# Mutations in a minibinder against an EVE domain-containing protein

The target is an EVE domain-containing protein from Micromonosporaceae.

Target sequence: MTSFILTWDGSDTGYFRTNYENDIAATAAGRRVRGRWSFGSRRSGTAAGDRVYLLRQNNRRGIIASGTLADGTIFPAPHWAGDPLKVTYYADILWDRVLPVADRLPFEELLTGAPGHNWRHIFASGQRLRPPADDQLADLWAFHTGEPGKSEGHD

Starting binder, the initial reference: SEKEKQEELDRLFEELGRRLMSLLSRIRAGDTSEETLRQAMETFRRLKEEVPSADDEDYEDDSLDVAGIVIYLDPKTGEYKAYDAHQQ

In silico complex, binder last:
Amino acid sequence: MTSFILTWDGSDTGYFRTNYENDIAATAAGRRVRGRWSFGSRRSGTAAGDRVYLLRQNNRRGIIASGTLADGTIFPAPHWAGDPLKVTYYADILWDRVLPVADRLPFEELLTGAPGHNWRHIFASGQRLRPPADDQLADLWAFHTGEPGKSEGHD
Amino acid sequence: SEKEKQEELDRLFEELGRRLMSLLSRIRAGDTSEETLRQAMETFRRLKEEVPSADDEDYEDDSLDVAGIVIYLDPKTGEYKAYDAHQQ
């Protein structure tokens, strides 16, 4: 399993205007929600079940969502205006948790709790998280969202 | 020293990152001139060189997709083109 960082520029357009609040509610209720997200310039190196985290950039920075790749294919999709020459490359994602921006895992916590990755050096969607940062973030996220950790038992 | 080397890399990355974000802001505001798009692509390539990545072969060299702005080389015209993938 490989982990990837996807990015959101902090704008309230597209997905975040129409789907976001419903996805927050659905994933808080324990449902997985199918969506898609850009992998930037990445065209391969992904597989079904790979982990993704959505990082909000620019303002109120932090991780606001987690999920897995549905089939791992990165594919072109037509531009929203229907122009077949204006494609963006996406992957299908099963979101398992989507948080309100106010409840994000703050960027500052990434700097201290997942120091295996240089969080200041993220410029585009699709960057791979390498060991040990992948496990560091997974543990931070599990704690932040109230999910049991890999080795944690909860009464 | 390794500290000094890391601090220099961080400063370079911050400078290139600020430059890229400024260019993308201009593109989002409507400046899709060839010079602006070329500068964004060159800055993006410079940022990629400064980040240790094992996956360079998995990236397309002739396109940028950052913060919902896509820049690509149009094979019909040989010119860079841009669009906002997240705009409705």
């Amino acid at each position: 399993m490989t982990s990837f960082i996807l990015t959101w520029d902090g704008s309230d357009t597209g997905y975040f205007r129409t789907n976001y609040e419903n996805d927050i509610a659905a994933t808080a209720a324990g449902r997985r929600v199918r969506g898609r997200w850009s992998f930037g310039s990445r065209r391969s190196g992904t597989a079904a079940g790979d982990r993704v985290y959505l990082l909000r950039q620019n303002n109120r920075r932090g991780i606001i969502a987690s999920g897995t790749l549905a089939d791992g294919t990165i594919f072109p999709a037509p531009h929203w205006a229907g122009d077949p020459l204006k494609v963006t490359y996406y992957a299908d994602i099963l979101w398992d948790r989507v948080l309100p921006v106010a409840d994000r895992l703050p960027f500052e916590e990434l700097l201290t709790g997942a120091p295996g990755h240089n969080w200041r050096h993220i410029f585009a969607s699709g960057q791979r998280l390498r060991p040990p940062a992948d496990d560091q973030l997974a543990d931070l996220w599990a704690f932040h969202t109230g999910e049991p950790g890999k080795s944690e038992g909860h009464d | 020293s390794e500290k000094e080397k890391q601090e220099e890399l961080d400063r370079l990355f911050e400078e290139l990152g600020r430059r890229l974000m400024s260019l993308l802001s201009r593109i989002r505001a409507g400046d899709t001139s060839e010079e602006t798009l070329r500068q964004a692509m060159e800055t993006f390539r410079r940022l990629k060189e400064e980040v240790p990545s094992a996956d360079d072969e998995d990236y397309e060299d002739d396109s940028l997709d950052v913060a919902g702005i896509v820049i690509y080389l149009d094979p019909k015209t040989g010119e860079y083109k841009a669009y906002d993938a997240h705009q409705q």

All structures and binding effects here are computed, and only experiments could confirm them.

## 1. V66T

V66, in the binder's first strand, rests against target A124. With threonine there, predicted binding is weaker. The mutant cannot be placed reliably on the target, so its contacts are unknown. Threonine is about the size of valine, which suggests that its hydroxyl is unwelcome at this nonpolar contact.

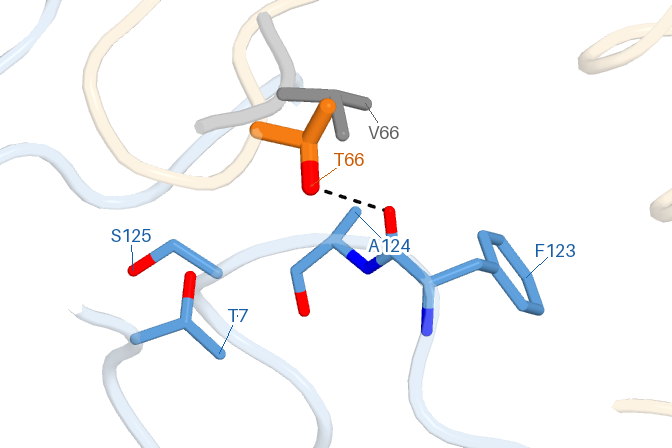
V66T near target F123 and A124, with the old side chain gray, the new one orange and target residues blue. Throughout, dashed lines are the polar contacts of just the one model drawn; the text follows the consensus of the predictions, so the two can differ.

## 2. D55Q + D58M

Both aspartates lie in the binder's long loop. D55 forms salt bridges with target R42 and R128, while D58 pairs with target R42 and hydrogen-bonds to R43 and S44. The mutant is predicted to bind more weakly, and no dependable complex emerges. Removing negative charge beside these arginines may hurt, as may methionine's bulk, but the effects cannot be separated.

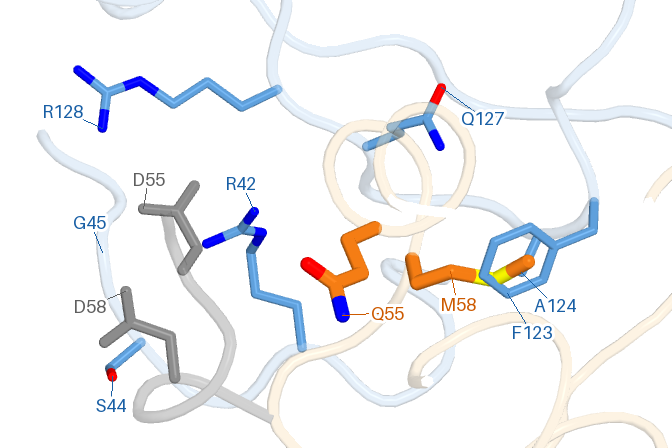
D55Q + D58M laid onto the reference's pose, near target R42, S44 and R128.

## 3. Y83H

Y83, in the binder's third strand, lies against target H79, K86 and V87 and hydrogen-bonds to the V87 backbone. Histidine weakens predicted binding and leaves the binding mode uncertain. Its smaller ring probably cannot cover the same surface or reach as far as the tyrosine hydroxyl.

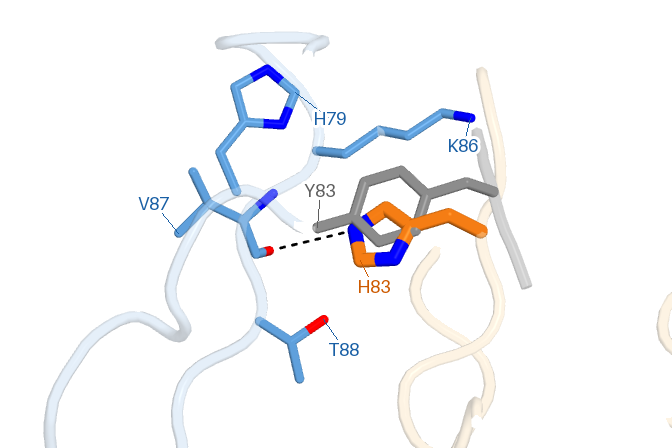
Y83H beside target H79, K86, V87 and T88.

## 4. Q6Y + D65T

Q6, in the binder's first helix, only grazes target N118. D65, in its first strand, sits against target G40 and hydrogen-bonds to S38 and, through its backbone, to S41. Predicted binding is weaker, with no trustworthy placement. D65 has more contacts to lose and is the likelier cause, though neither mutation is tested alone.

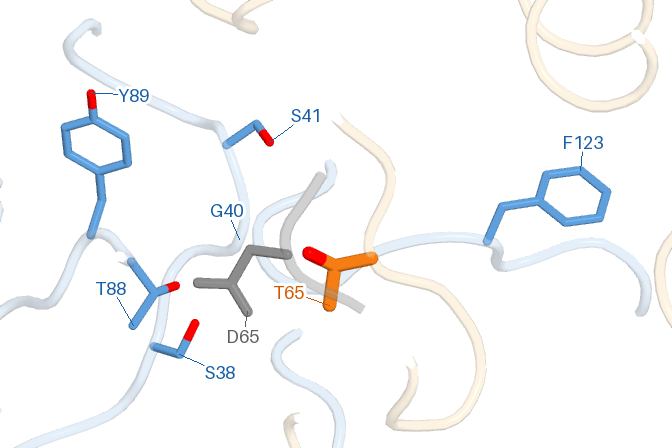
D65T near target S38, G40 and S41.

## 5. D58E

This mutation keeps the charge of binder D58, which contacts target R42, R43 and S44, but lengthens the side chain. The result is weaker predicted binding and an unresolved complex. Charge alone is evidently not enough; a longer side chain may fit poorly where the two backbones meet.

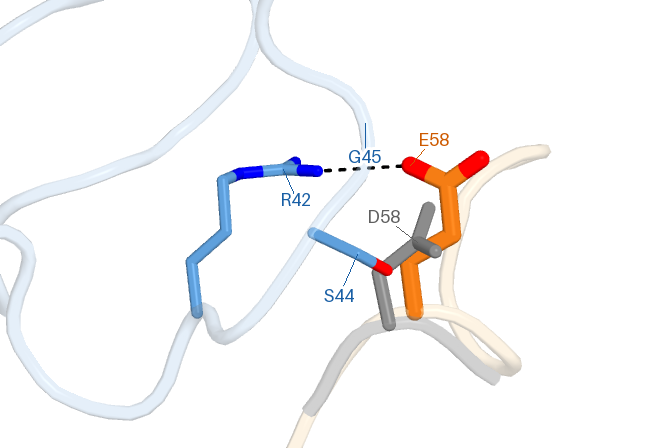
D58E beside target R42, S44 and G45.

## 6. V51K

Binder V51, in the long loop, touches the ring of target F123. Predicted binding weakens with lysine, and the model settles on no convincing arrangement. A long, charged side chain is probably a poor substitute for a compact hydrophobic one here.

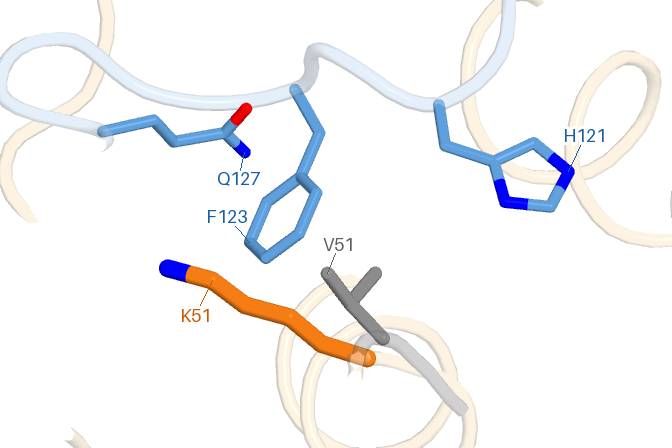
V51K near target H121, F123 and Q127.

## 7. S63A + H86Y

S63, in the binder's first strand, hydrogen-bonds through its backbone to target S41. Binder H86, in a loop, has no lasting target contact. Predicted binding is essentially unchanged. A63 keeps the backbone bond and Y86 merely brushes target W80, so the serine hydroxyl appears dispensable.

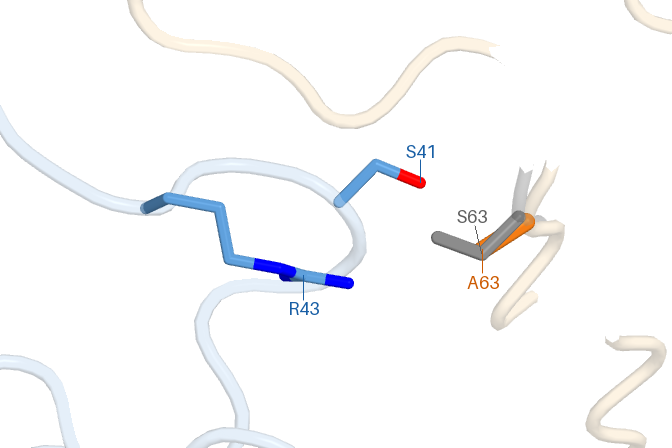
S63A beside target S41 and R43.

## 8. S63Y

Binder S63, with its backbone bond to target S41, now becomes a large aromatic residue. Predicted binding is stronger, and this mutant becomes the reference. Y63 lies against target S41, R43 and Y89, probably covering surface that serine and alanine cannot reach. The gain comes even though binder R28 and A67 lose contact with target D9, and binder E60 loses its backbone bond to target S41.

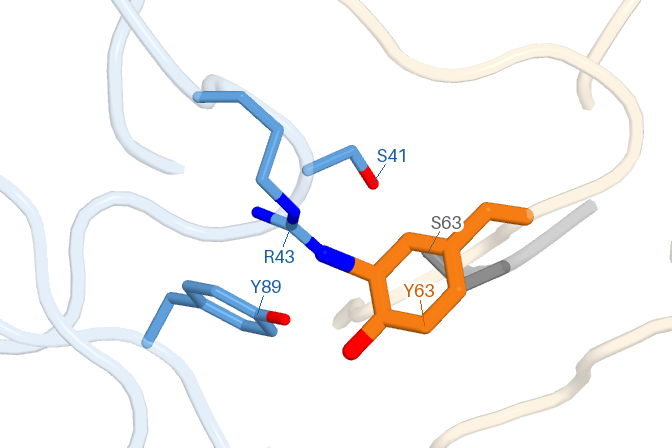
S63Y among target S41, R43 and Y89.

## 9. A54I + D58G

In the binder's long loop, A54 just skims target R130. D58 forms a salt bridge with target R42, contacts S44 and makes backbone hydrogen bonds with R43 and S44. The pair gives much stronger predicted binding, and both mutations join Y63 in the reference.

I54 reaches target F123, while G58 keeps the backbone bonds and gives up the salt bridge. Binder V66 also meets target F123, and binder S53 hydrogen-bonds to target H121. Binder D55 trades a salt bridge with target R130 for a backbone bond. Added hydrophobic contact and an easier fit for the loop are both plausible causes, and neither is isolated.

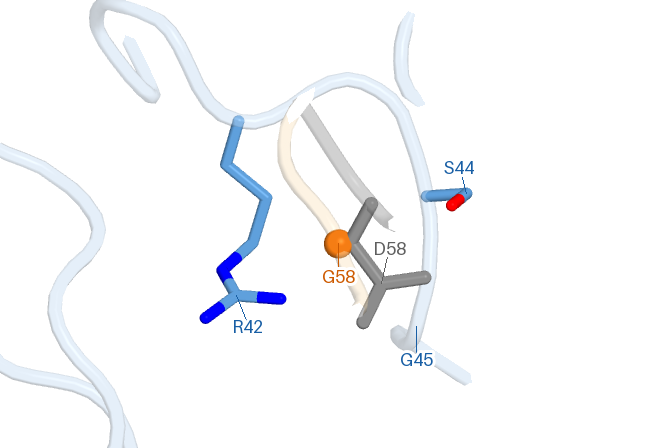
D58G beside target R42, S44 and G45.

## 10. V66T + A85V

Binder V66 now touches both target F123 and A124, and binder A85, in a loop, lightly contacts several target residues from H79 to T88. Predicted binding is far weaker. T66 keeps its neighbors and hydrogen-bonds to the target F123 backbone, while V85 only brushes target H79. However, the binder shifts: its D10 loses hydrogen bonds to target N118 and H121, and its V51 leaves H121. The V66T mutation already did harm alone, so it probably contributes despite the new bond.

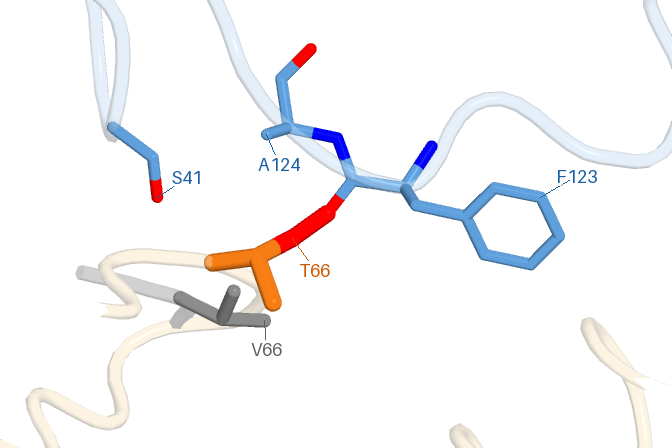
V66T near target S41, F123 and A124.

## 11. G58N + Y63S

Binder G58 makes backbone bonds with target R43 and S44, and binder Y63 covers target S41, R43 and Y89. This mutant's predicted binding is much weaker, and its position on the target is unclear. Returning to serine presumably forfeits the tyrosine's benefit, and asparagine may also crowd the loop.

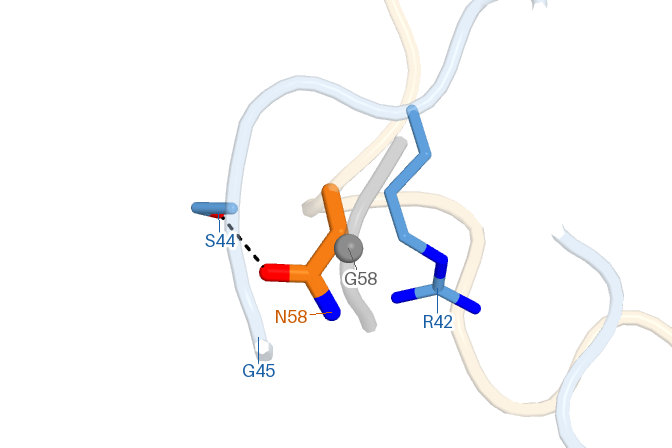
G58N beside target R42, S44 and G45.

## 12. F44W + D56N

F44, in the binder's second helix, contacts target S41 and F123. Binder D56, in the long loop, forms a salt bridge with target R42. Far weaker binding is predicted. W44 retains S41 but loses F123, and N56 has no persistent partner. The binder's first helix gains some contacts, but its D10 again loses target N118 and H121, and its V51 loses H121. The larger ring may unsettle this patch, though the missing charge could also matter.

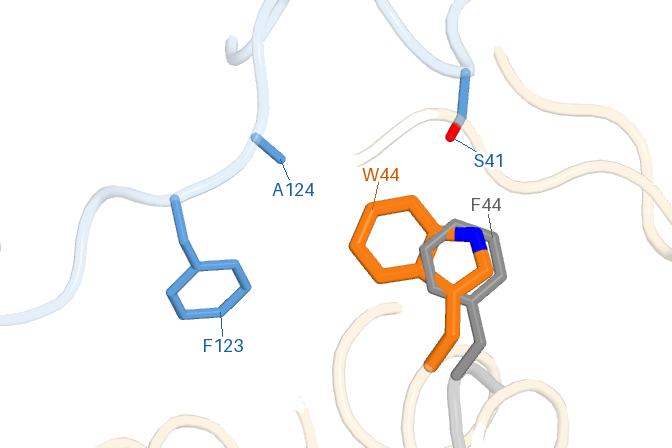
F44W near target S41, F123 and A124.

## 13. G17K + L24A

G17 and L24 lie in the binder's first helix, and neither touches the target consistently. Together the mutations make predicted binding stronger, and both are carried into the reference.

K17 hydrogen-bonds to the backbone of target I122 and lies along F123, while A24 stays out of contact. Binder F13 also gains target I122, although binder D56 loses target R42 and binder V66 loses F123. Lysine's long stem and terminal amine seem suited to a ring beside a backbone carbonyl, and replacing glycine may steady the helix. A contribution from A24 cannot be excluded.

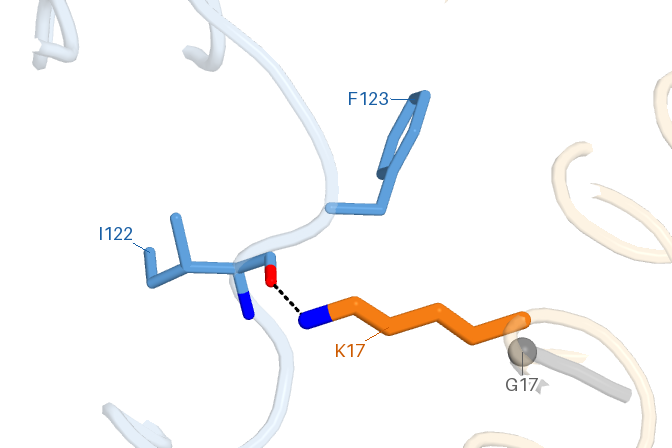
G17K beside target I122 and F123.

## 14. F13W + G58L

F13, in the binder's first helix, nestles against target R120, H121, I122 and F123. Binder G58 makes backbone bonds with target R43 and S44. Predicted binding becomes far weaker, with no credible complex to inspect. Either enlargement could crowd a close fit, and every other mutant with a long side chain at position 58 has also fared worse.

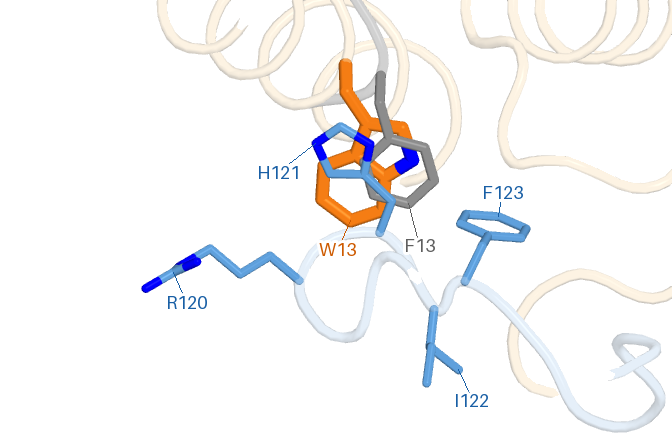
F13W among target R120, H121, I122 and F123.

## 15. S53Q + Q87W

Binder S53, in the long loop, touches and hydrogen-bonds to target H121. Binder Q87, near the chain's end, skims target G82, D83 and K86. Predicted binding stays about the same, so the reference stands. Q53 hydrogen-bonds to target H117 and the N118 backbone, and W87 meets target A81. Binder D56 regains target R42, but binder D55 loses its salt bridge with target R128. The gains and losses may cancel.

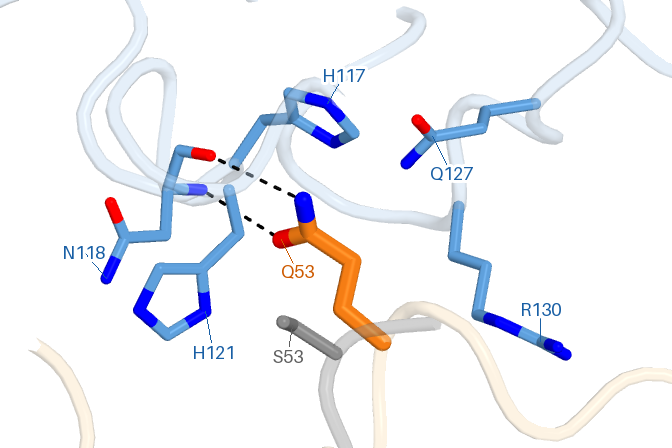
S53Q near target H117, N118 and H121.

## The best design and what the target favors

The best design is mutant 13, which carries G17K + L24A + A54I + D58G + S63Y. Its predicted binding is much stronger than that of the starting binder, and its interface is modelled with confidence.

Final sequence: SEKEKQEELDRLFEELKRRLMSLASRIRAGDTSEETLRQAMETFRRLKEEVPSIDDEGYEDDYLDVAGIVIYLDPKTGEYKAYDAHQQ

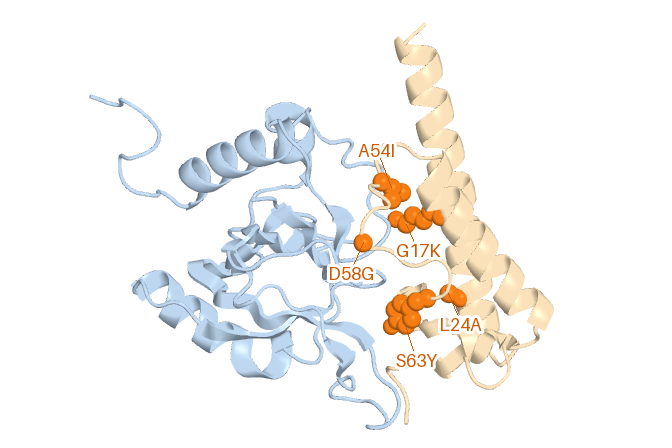
The final complex, with the target pale blue, the binder pale orange and side chains that differ from the start as orange spheres.

The predictions favor enclosing target F123 with nonpolar surface, supplied by binder F13, F44, L47, I54 and the stem of K17. Next to it, binder V51 and S53 touch target H121, and binder D10 hydrogen-bonds to target N118 and H121. Those D10 bonds vanish in both of the much weaker mutants whose contacts can be read.

Along target G40 to S44, the predictions favor close backbone contact, with glycine at binder position 58 and tyrosine at 63. Binder Y59 and D65 also line this stretch. The acidic binder residues D55, E57 and E60 pair with target R43, R128 and R130, although not every salt bridge proves necessary. Tyrosine is preferred to histidine at binder position 83, against target K86 and V87.

On the binder, the predictions argue against long side chains at position 58, lysine at 51 and threonine at 66. Tryptophan at 13 or 44 and threonine at 65 also look unfavorable, though each is tested only alongside another mutation.